# Side chains at a nanobody interface with a DUF357 protein

The target is a DUF357 domain-containing protein from Methanoculleus, possibly just one domain of it: MADRLHEKTTRYERMLSEAITAVETGPDRASLLSEAAEMVVAEARRGHLDGSLHLRNQEYAAALSLFSYGYGWLDAGVRAGLLRVTGRRDLFTV

The starting nanobody, numbered sequentially rather than by an antibody scheme: EVQLVESGGGLVRAGGSLRLSCAASLRTLNFSLYTVGWFRQDPGKEREFVAAISGNGRTTSYPDSVKGRFTISKDNARNAVYLQMNNLKPEDTAVYYCAVSTRSRLSDGTANYWGQGTQVTVSS

Modelled complex:
Amino acid sequence: MADRLHEKTTRYERMLSEAITAVETGPDRASLLSEAAEMVVAEARRGHLDGSLHLRNQEYAAALSLFSYGYGWLDAGVRAGLLRVTGRRDLFTV
Amino acid sequence: EVQLVESGGGLVRAGGSLRLSCAASLRTLNFSLYTVGWFRQDPGKEREFVAAISGNGRTTSYPDSVKGRFTISKDNARNAVYLQMNNLKPEDTAVYYCAVSTRSRLSDGTANYWGQGTQVTVSS
């Protein structure tokens, strides 16, 4: 049980970190849509940061929840057209 | 708790150089995912933005006061960020702080974690 949860949590940390590096915000930083895209990515990074603190403390369920939270923001951003996928399209296919 | 540890400060004569380093105590805090940068502050004054580098290392920014003299860089293998300070002037004297942000733009309001600071003193 714990080994499977630990493995899944570690895998989701890696998936989230790779997904964050695989997206870009819109072209013009001054627009309202550009600010919204920036906030989406910032929330994904917050999920990774907070999840990593839980992972350090071996709180795997909490960490997994936060990594999944972050990944959900990125997926929503891509589906809504706020983010452009620049690589690793496999991370965003349902 | 995340700790950012600065090093490399000290006393140097005007025209000299120093290289500051910033490292994170939390191994899972991968600097390649976050904006990292430097601020500086004299006691009783507001912190001044000095430099920032994007998570992927492709974007850097500097205020005019240090542009051309300071260079921010990162070493992903060591999970460290550096500030090379050349042609130092007395007005560069300050405590220098490392900061990390989940936002692409680094400011006092967007920084998530701060270091304890390292003193840089530039004598005439």
């Amino acid at each position: 049980m714990a080994d499977r949860l630990h493995e899944k949590t570690t895998r989701y940390e890696r998936m989230l970190s790779e997904a964050i590096t695989a997206v870009e915000t819109g072209p013009d930083r001054a627009s309202l849509l550009s600010e919204a895209a920036e906030m989406v990515v910032a929330e994904a990074r917050r999920g990774h940061l907070d999840g990593s603190l839980h992972l350090r403390n071996q709180e795997y369920a909490a960490a997994l929840s936060l990594f999944s939270y972050g990944y959900g923001w990125l997926d929503a951003g891509v589906r809504a057209g706020l983010l452009r996928v620049t690589g690793r399209r496999d991370l965003f296919t349902v | 708790e995340v700790q950012l540890v600065e090093s490399g400060g000290g006393l140097v004569r005007a025209g000299g150089s120093l290289r500051l380093s910033c490292a994170a105590s939390l191994r899972t805090l991968n600097f390649s995912l976050y904006t990292v940068g430097w601020f500086r502050q004299d006691p009783g004054k507001e912190r001044e933005f000095v430099a920032a580098i994007s998570g992927n290392g492709r974007t850097t920014s500097y205020p005019d006061s240090v542009k051309g003299r300071f260079t921010i860089s990162k070493d992903n293998a060591r999970n460290a960020v550096y500030l090379q300070m050349n042609n130092l002037k007395p007005e560069d004297t300050a405590v220098y702080y490392c900061a990390v942000s989940t936002r692409s733009r680094l400011s006092d309001g967007t920084a998530n974690y701060w270091g304890q600071g390292t003193q840089v003193t530039v004598s005439s």

Every structure and binding outcome here is a computational prediction, not an assay result.

## 1. Y34S

What is the expected affinity change for the Y34S candidate? A large decrease. In the binder's CDR1, Y34 rests against target R45 and L49 and hydrogen-bonds to H48 and the L49 backbone. With serine, the binder cannot be placed reliably. Serine keeps a hydroxyl, but probably lacks the reach and broad surface that the ring supplies.

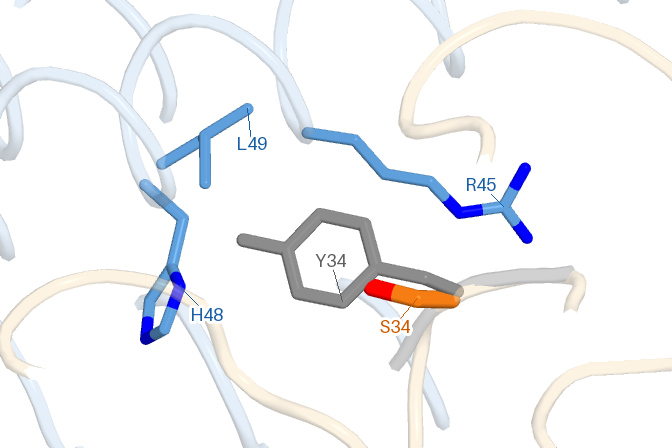
Y34S is overlaid on the earlier pose near R45, H48 and L49, with the old side chain gray, the new one orange and target residues blue. Here and below, any dashes link polar atoms that lie close in one sampled model; the discussion ignores those that don't recur across predictions.

## 2. T102V

Is this binder improved by T102V? Predicted binding says so. This CDR3 position keeps its backbone hydrogen bond and packing with target R45, and now also touches R46. Valine replaces threonine's hydroxyl with a methyl, which plausibly suits the hydrocarbon stems of those arginines. This becomes the running best.

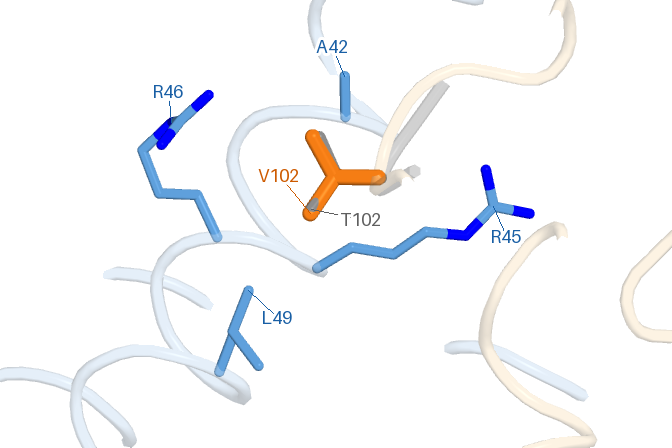
T102V is shown with target A42, R45, R46 and L49.

## 3. L33Q and Y34L

Assuming the L33Q and Y34L candidate were built, would it beat the running best? Probably not; it is predicted to fall far short. CDR1's L33 nestles against target S17, I20 and H48, and its backbone hydrogen-bonds to R45. Glutamine makes that spot polar, while leucine at 34 cannot supply tyrosine's side-chain hydrogen bonding. No dependable pose emerges, and either swap could be responsible.

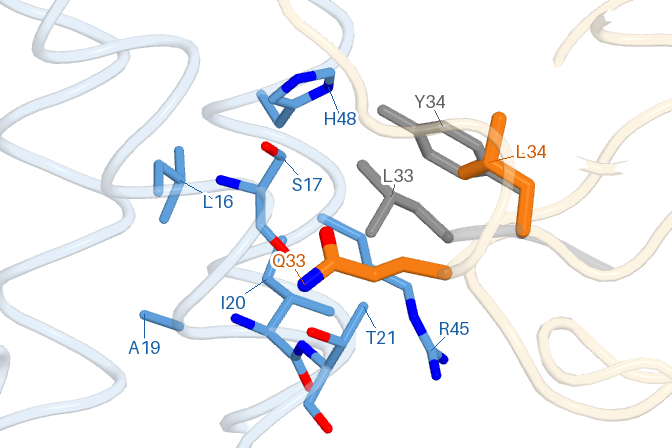
L33Q and Y34L are overlaid on the earlier pose near target S17, I20, R45 and H48.

## 4. T28H and Y113R

T28H with Y113R: good idea or bad idea? Good idea, as predicted affinity rises. In CDR1, T28 only grazes the target, whereas the larger histidine settles against target E13 and L55. In CDR3, arginine at 113 keeps tyrosine's contact with target L49, loses L53 and forms a salt bridge with D50. Either could help, and both carry forward.

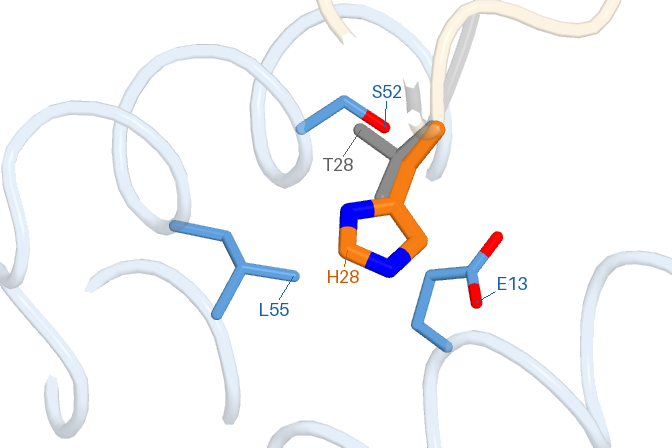
T28H is shown with target E13, S52 and L55.

## 5. L33Y and V102S

Say we engineer in L33Y and V102S. Gain, loss or no real change? A large predicted loss, with no trustworthy pose. Tyrosine may crowd leucine's place beside target I20, and serine offers less nonpolar surface where V102 now meets target A42, R45 and R46. Their effects cannot be separated.

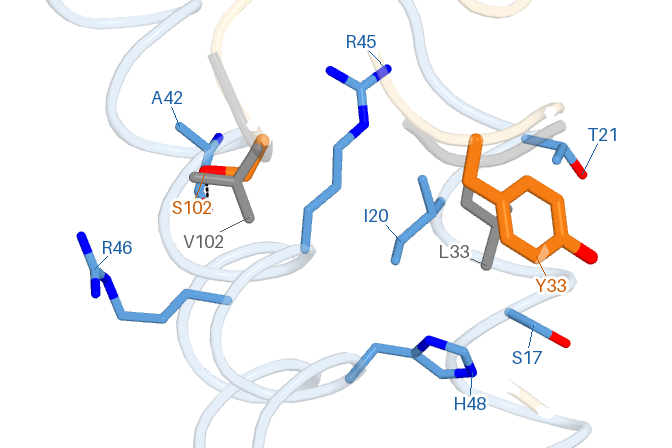
L33Y and V102S are shown with target S17, I20, H48, A42, R45 and R46.

## 6. R105S and R113L

What affinity change should we expect from R105S with R113L? An increase. CDR3 position 105 has no lasting target contact either way. Leucine at 113 stays against target L49 but gives up the D50 salt bridge, and binder E1 gains contact with target R56. That bridge is evidently dispensable. Pairing leucines may help, as may shedding positive charge near an arginine-rich surface. Both swaps join the running best.

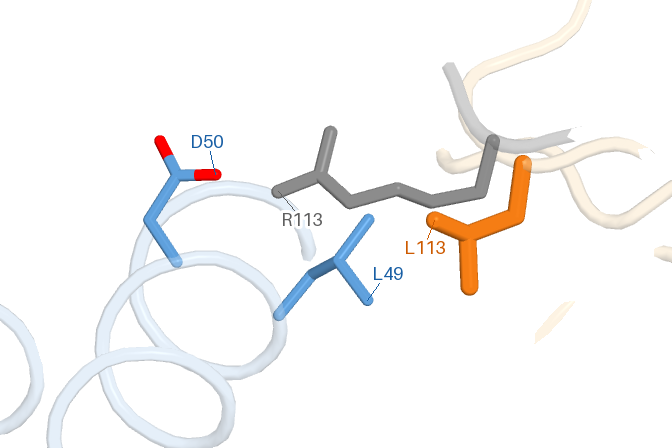
R113L is shown with target L49 and D50.

## 7. L33F and N112D

Do L33F and N112D improve the binder? It appears not; predicted binding worsens. Phenylalanine keeps target S17, H48 and the backbone bond to R45, but touches T21 instead of I20. In CDR3, aspartate at 112 trades asparagine's contact with target L49 for a salt bridge to R46. The lost hydrophobic partners may be worth more than the new charge pair.

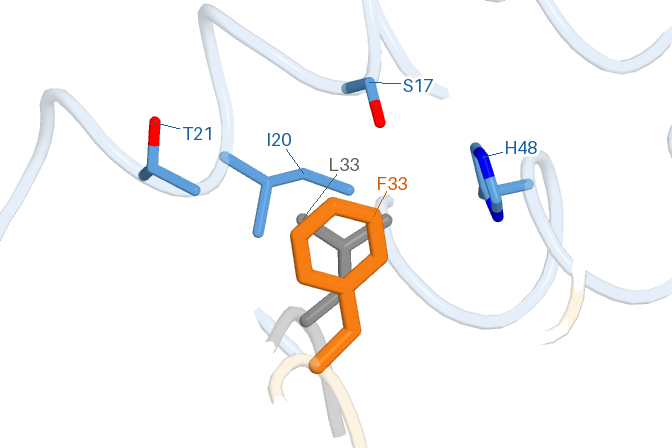
L33F is shown with target S17, I20, T21 and H48.

## 8. S32T and V102D

Would a candidate with S32T and V102D outbind the running best? Probably not; the prediction puts it far behind. CDR1 position 32 makes no steady contact before or after. Aspartate at 102 still touches target R45 and forms a salt bridge with R46, but loses A42 and the backbone bond to R45. The cost of stripping water from a carboxylate may outweigh the bridge, though S32T could also disturb its loop.

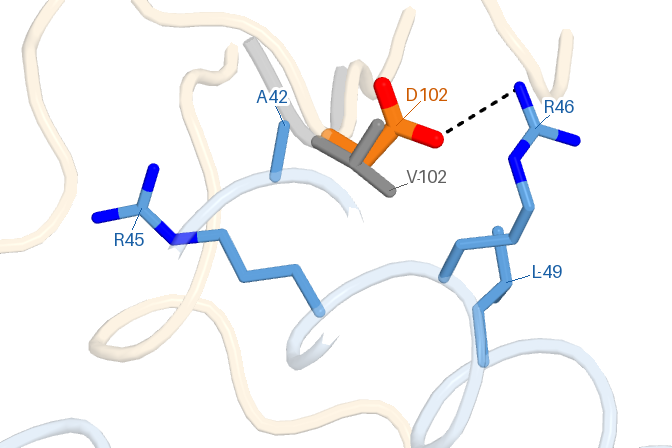
V102D is shown with target A42, R45, R46 and L49.

## 9. L26G and Y34K

How about L26G with Y34K, good or bad for binding? Bad; predicted binding drops sharply, and no convincing pose remains. Glycine removes the CDR1 side chain that lies against target S52, L53 and R56. Lysine replaces the ring at 34 with a flexible, positive chain near target R45. Either might suffice, since losing Y34 is costly even alone.

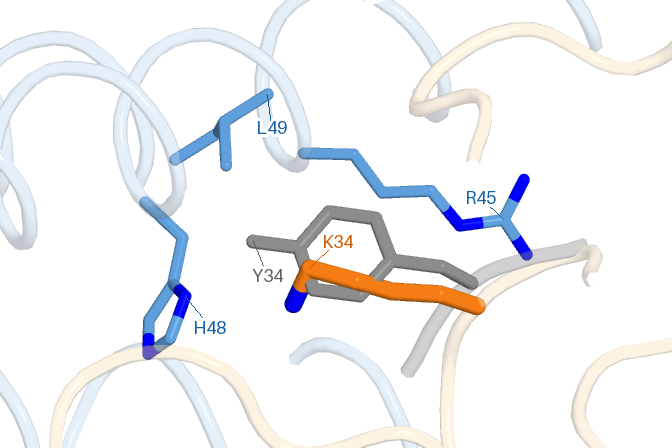
Y34K is overlaid on the earlier pose near target R45, H48 and L49.

## 10. L29S and L33D

Suppose we introduce L29S and L33D. Does binding gain, lose or hold? It loses heavily in the prediction, which finds no settled pose. CDR1's L29 only brushes target L49, while L33 is well seated beside I20. A charge in that seat seems the likelier culprit, although L29 might help shape the loop.

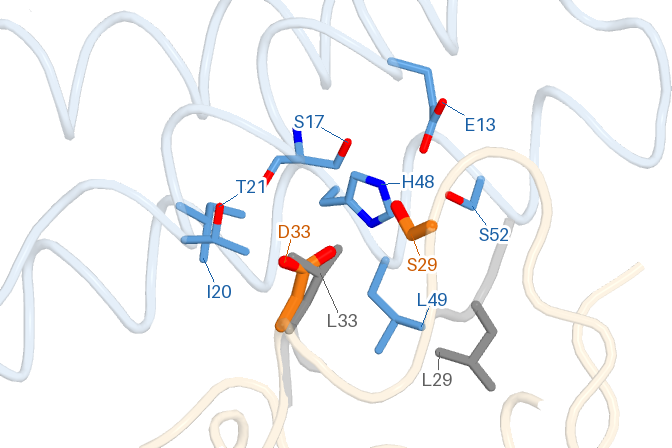
L29S and L33D are overlaid on the earlier pose near target S17, I20, H48 and L49.

## 11. L26Y and V102E

What is the expected affinity change with L26Y and V102E? A steep decrease. Tyrosine at 26 loses target L53, keeps S52 and R56, and hydrogen-bonds to the R56 backbone. Glutamate at 102 retains valine's contacts and adds a salt bridge to target R46. These contacts hardly explain so large a fall, but both acids tried at 102 appear in much poorer candidates, hinting that charge is unwelcome there.

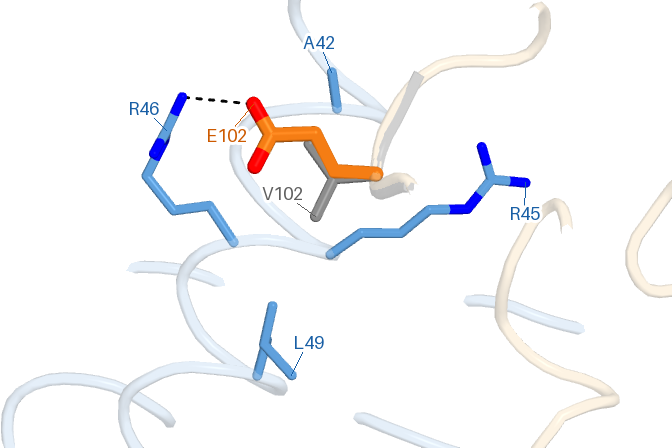
V102E is shown with target A42, R45, R46 and L49.

## 12. L113W

Is the binder improved by L113W? Apparently not; modelled binding weakens. Tryptophan keeps target L49 and reaches L53, while binder E1 loses its contact with target R56. The bulky ring may displace the binder's N-terminus, so touching more of the target locally need not improve the overall fit.

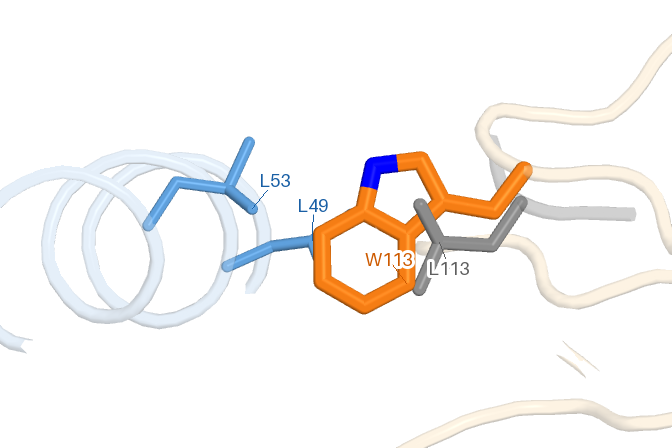
L113W is shown with target L49 and L53.

## 13. N30Y and S104D

If built, would the N30Y and S104D candidate beat the running best? Most likely yes, by prediction. CDR1's N30 has no steady partner, but tyrosine hydrogen-bonds to target E13 and lies against E13, S17 and H48. In CDR3, aspartate at 104 replaces serine's hydrogen bond to target E38 with a salt bridge to R45, though it sits against E38's like charge. Binder V2 also gains a backbone hydrogen bond to target R56. The ring plausibly adds useful surface, while the acid looks like a trade-off. Both are kept.

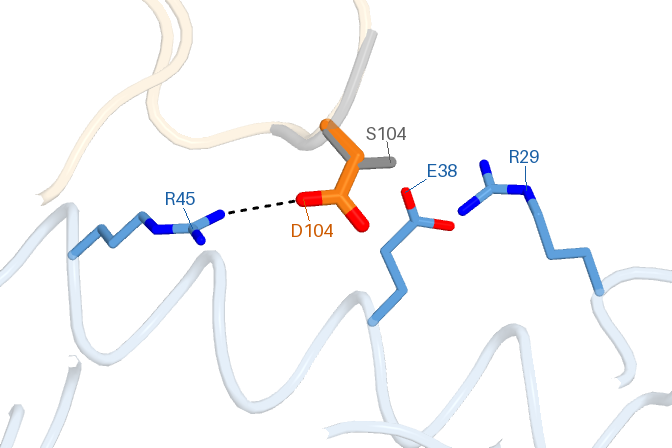
S104D is shown with target R29, E38 and R45.

## 14. L26R and Y34I

L26R plus Y34I: a good move or a bad one? A bad one; computed binding falls sharply and the pose becomes unreliable. Arginine at 26 would bring positive charge near target R56. Isoleucine at 34 is hydrophobic but cannot hydrogen-bond through its side chain as tyrosine can. Either could contribute.

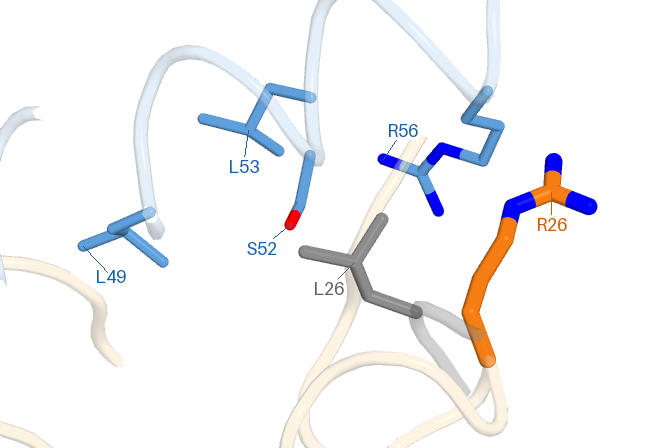
L26R is overlaid on the earlier pose near target L49, S52, L53 and R56.

## 15. L33F and D104Q

Say we make L33F and D104Q. Gain, loss or neither? A predicted loss. This time phenylalanine keeps all of leucine's partners, including target I20. Glutamine hydrogen-bonds to target E38 but gives up the R45 salt bridge. Binder E1 gains a salt bridge to target R56, yet binder Y30 loses target S17, and Y34 loses its bond to the target's L49 backbone. The larger ring may nudge its CDR1 neighbors, though it is never tested alone.

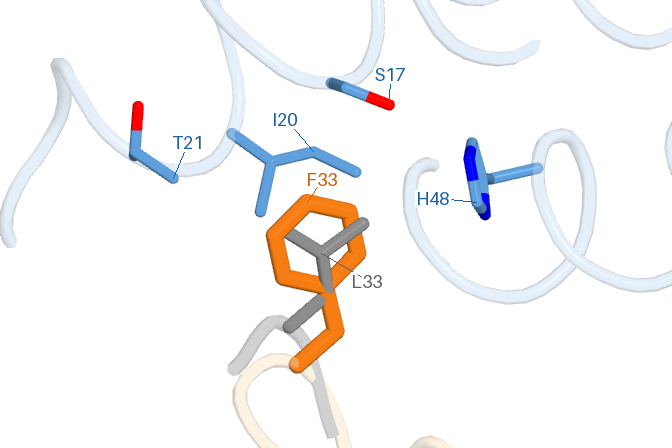
L33F is shown with target S17, I20, T21 and H48.

## 16. R103Q and D104S

What affinity change is expected from R103Q with D104S? None to speak of. CDR3 position 103 only skims the target either way, and serine at 104 sheds both the attraction to target R45 and the repulsion from E38. Binder E1 and S25 gain polar contacts with target R56, and V102 reaches target L49. The tie suggests that D104 is optional and Y30 may explain more of the earlier gain. The running best stays.

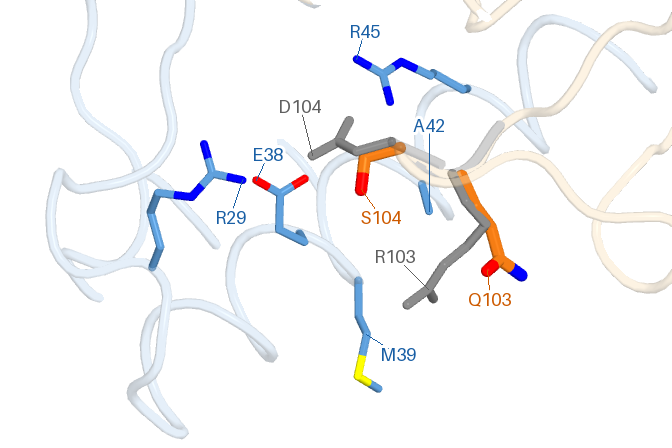
R103Q and D104S are shown with target R29, E38, M39, A42 and R45.

## 17. L33V and Y34S

Do L33V and Y34S make a better binder? It appears not; predicted binding is far worse, with no credible pose. Valine may be too short to reach target I20 well. But Y34S alone has the same outcome in the starting design, so we learn little about valine.

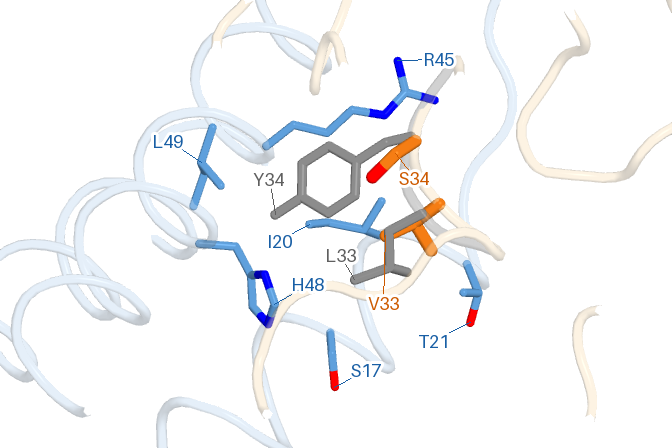
L33V and Y34S are overlaid on the earlier pose near target S17, I20, R45, H48 and L49.

## What this target wants

The best design overall is candidate 13: EVQLVESGGGLVRAGGSLRLSCAASLRHLYFSLYTVGWFRQDPGKEREFVAAISGNGRTTSYPDSVKGRFTISKDNARNAVYLQMNNLKPEDTAVYYCAVSVRDSLSDGTANLWGQGTQVTVSS

It carries T28H, N30Y, T102V, S104D, R105S and Y113L. Its interface is modelled with confidence, and it is predicted to bind far better than the start.

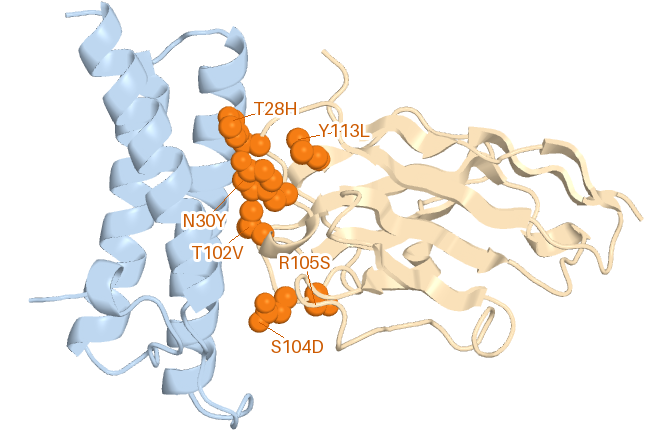
The final complex shows the target in pale blue, the binder in pale orange and the side chains changed from the start as orange spheres.

The predictions favor a CDR1 anchored on the target's helices. Keep tyrosine at binder 34, for packing and hydrogen bonds around target R45, H48 and L49. Keep leucine at 33 beside target I20 and at 26 beside target L53, although these are only ever replaced alongside other swaps. Rings at binder 28 and 30, reaching target E13, belong to improved candidates.

In CDR3, the predictions favor compact nonpolar side chains: valine at 102 against target A42, R45 and R46, and leucine rather than tryptophan at 113 against target L49. Binder 103 and 104 appear more forgiving.

They weigh against replacing Y34, adding bulk or polarity at binder 33, and placing acids at 102 or 112 merely because target arginines are close. On this surface, well-fitted packing seems a better guide to predicted binding than an extra salt bridge.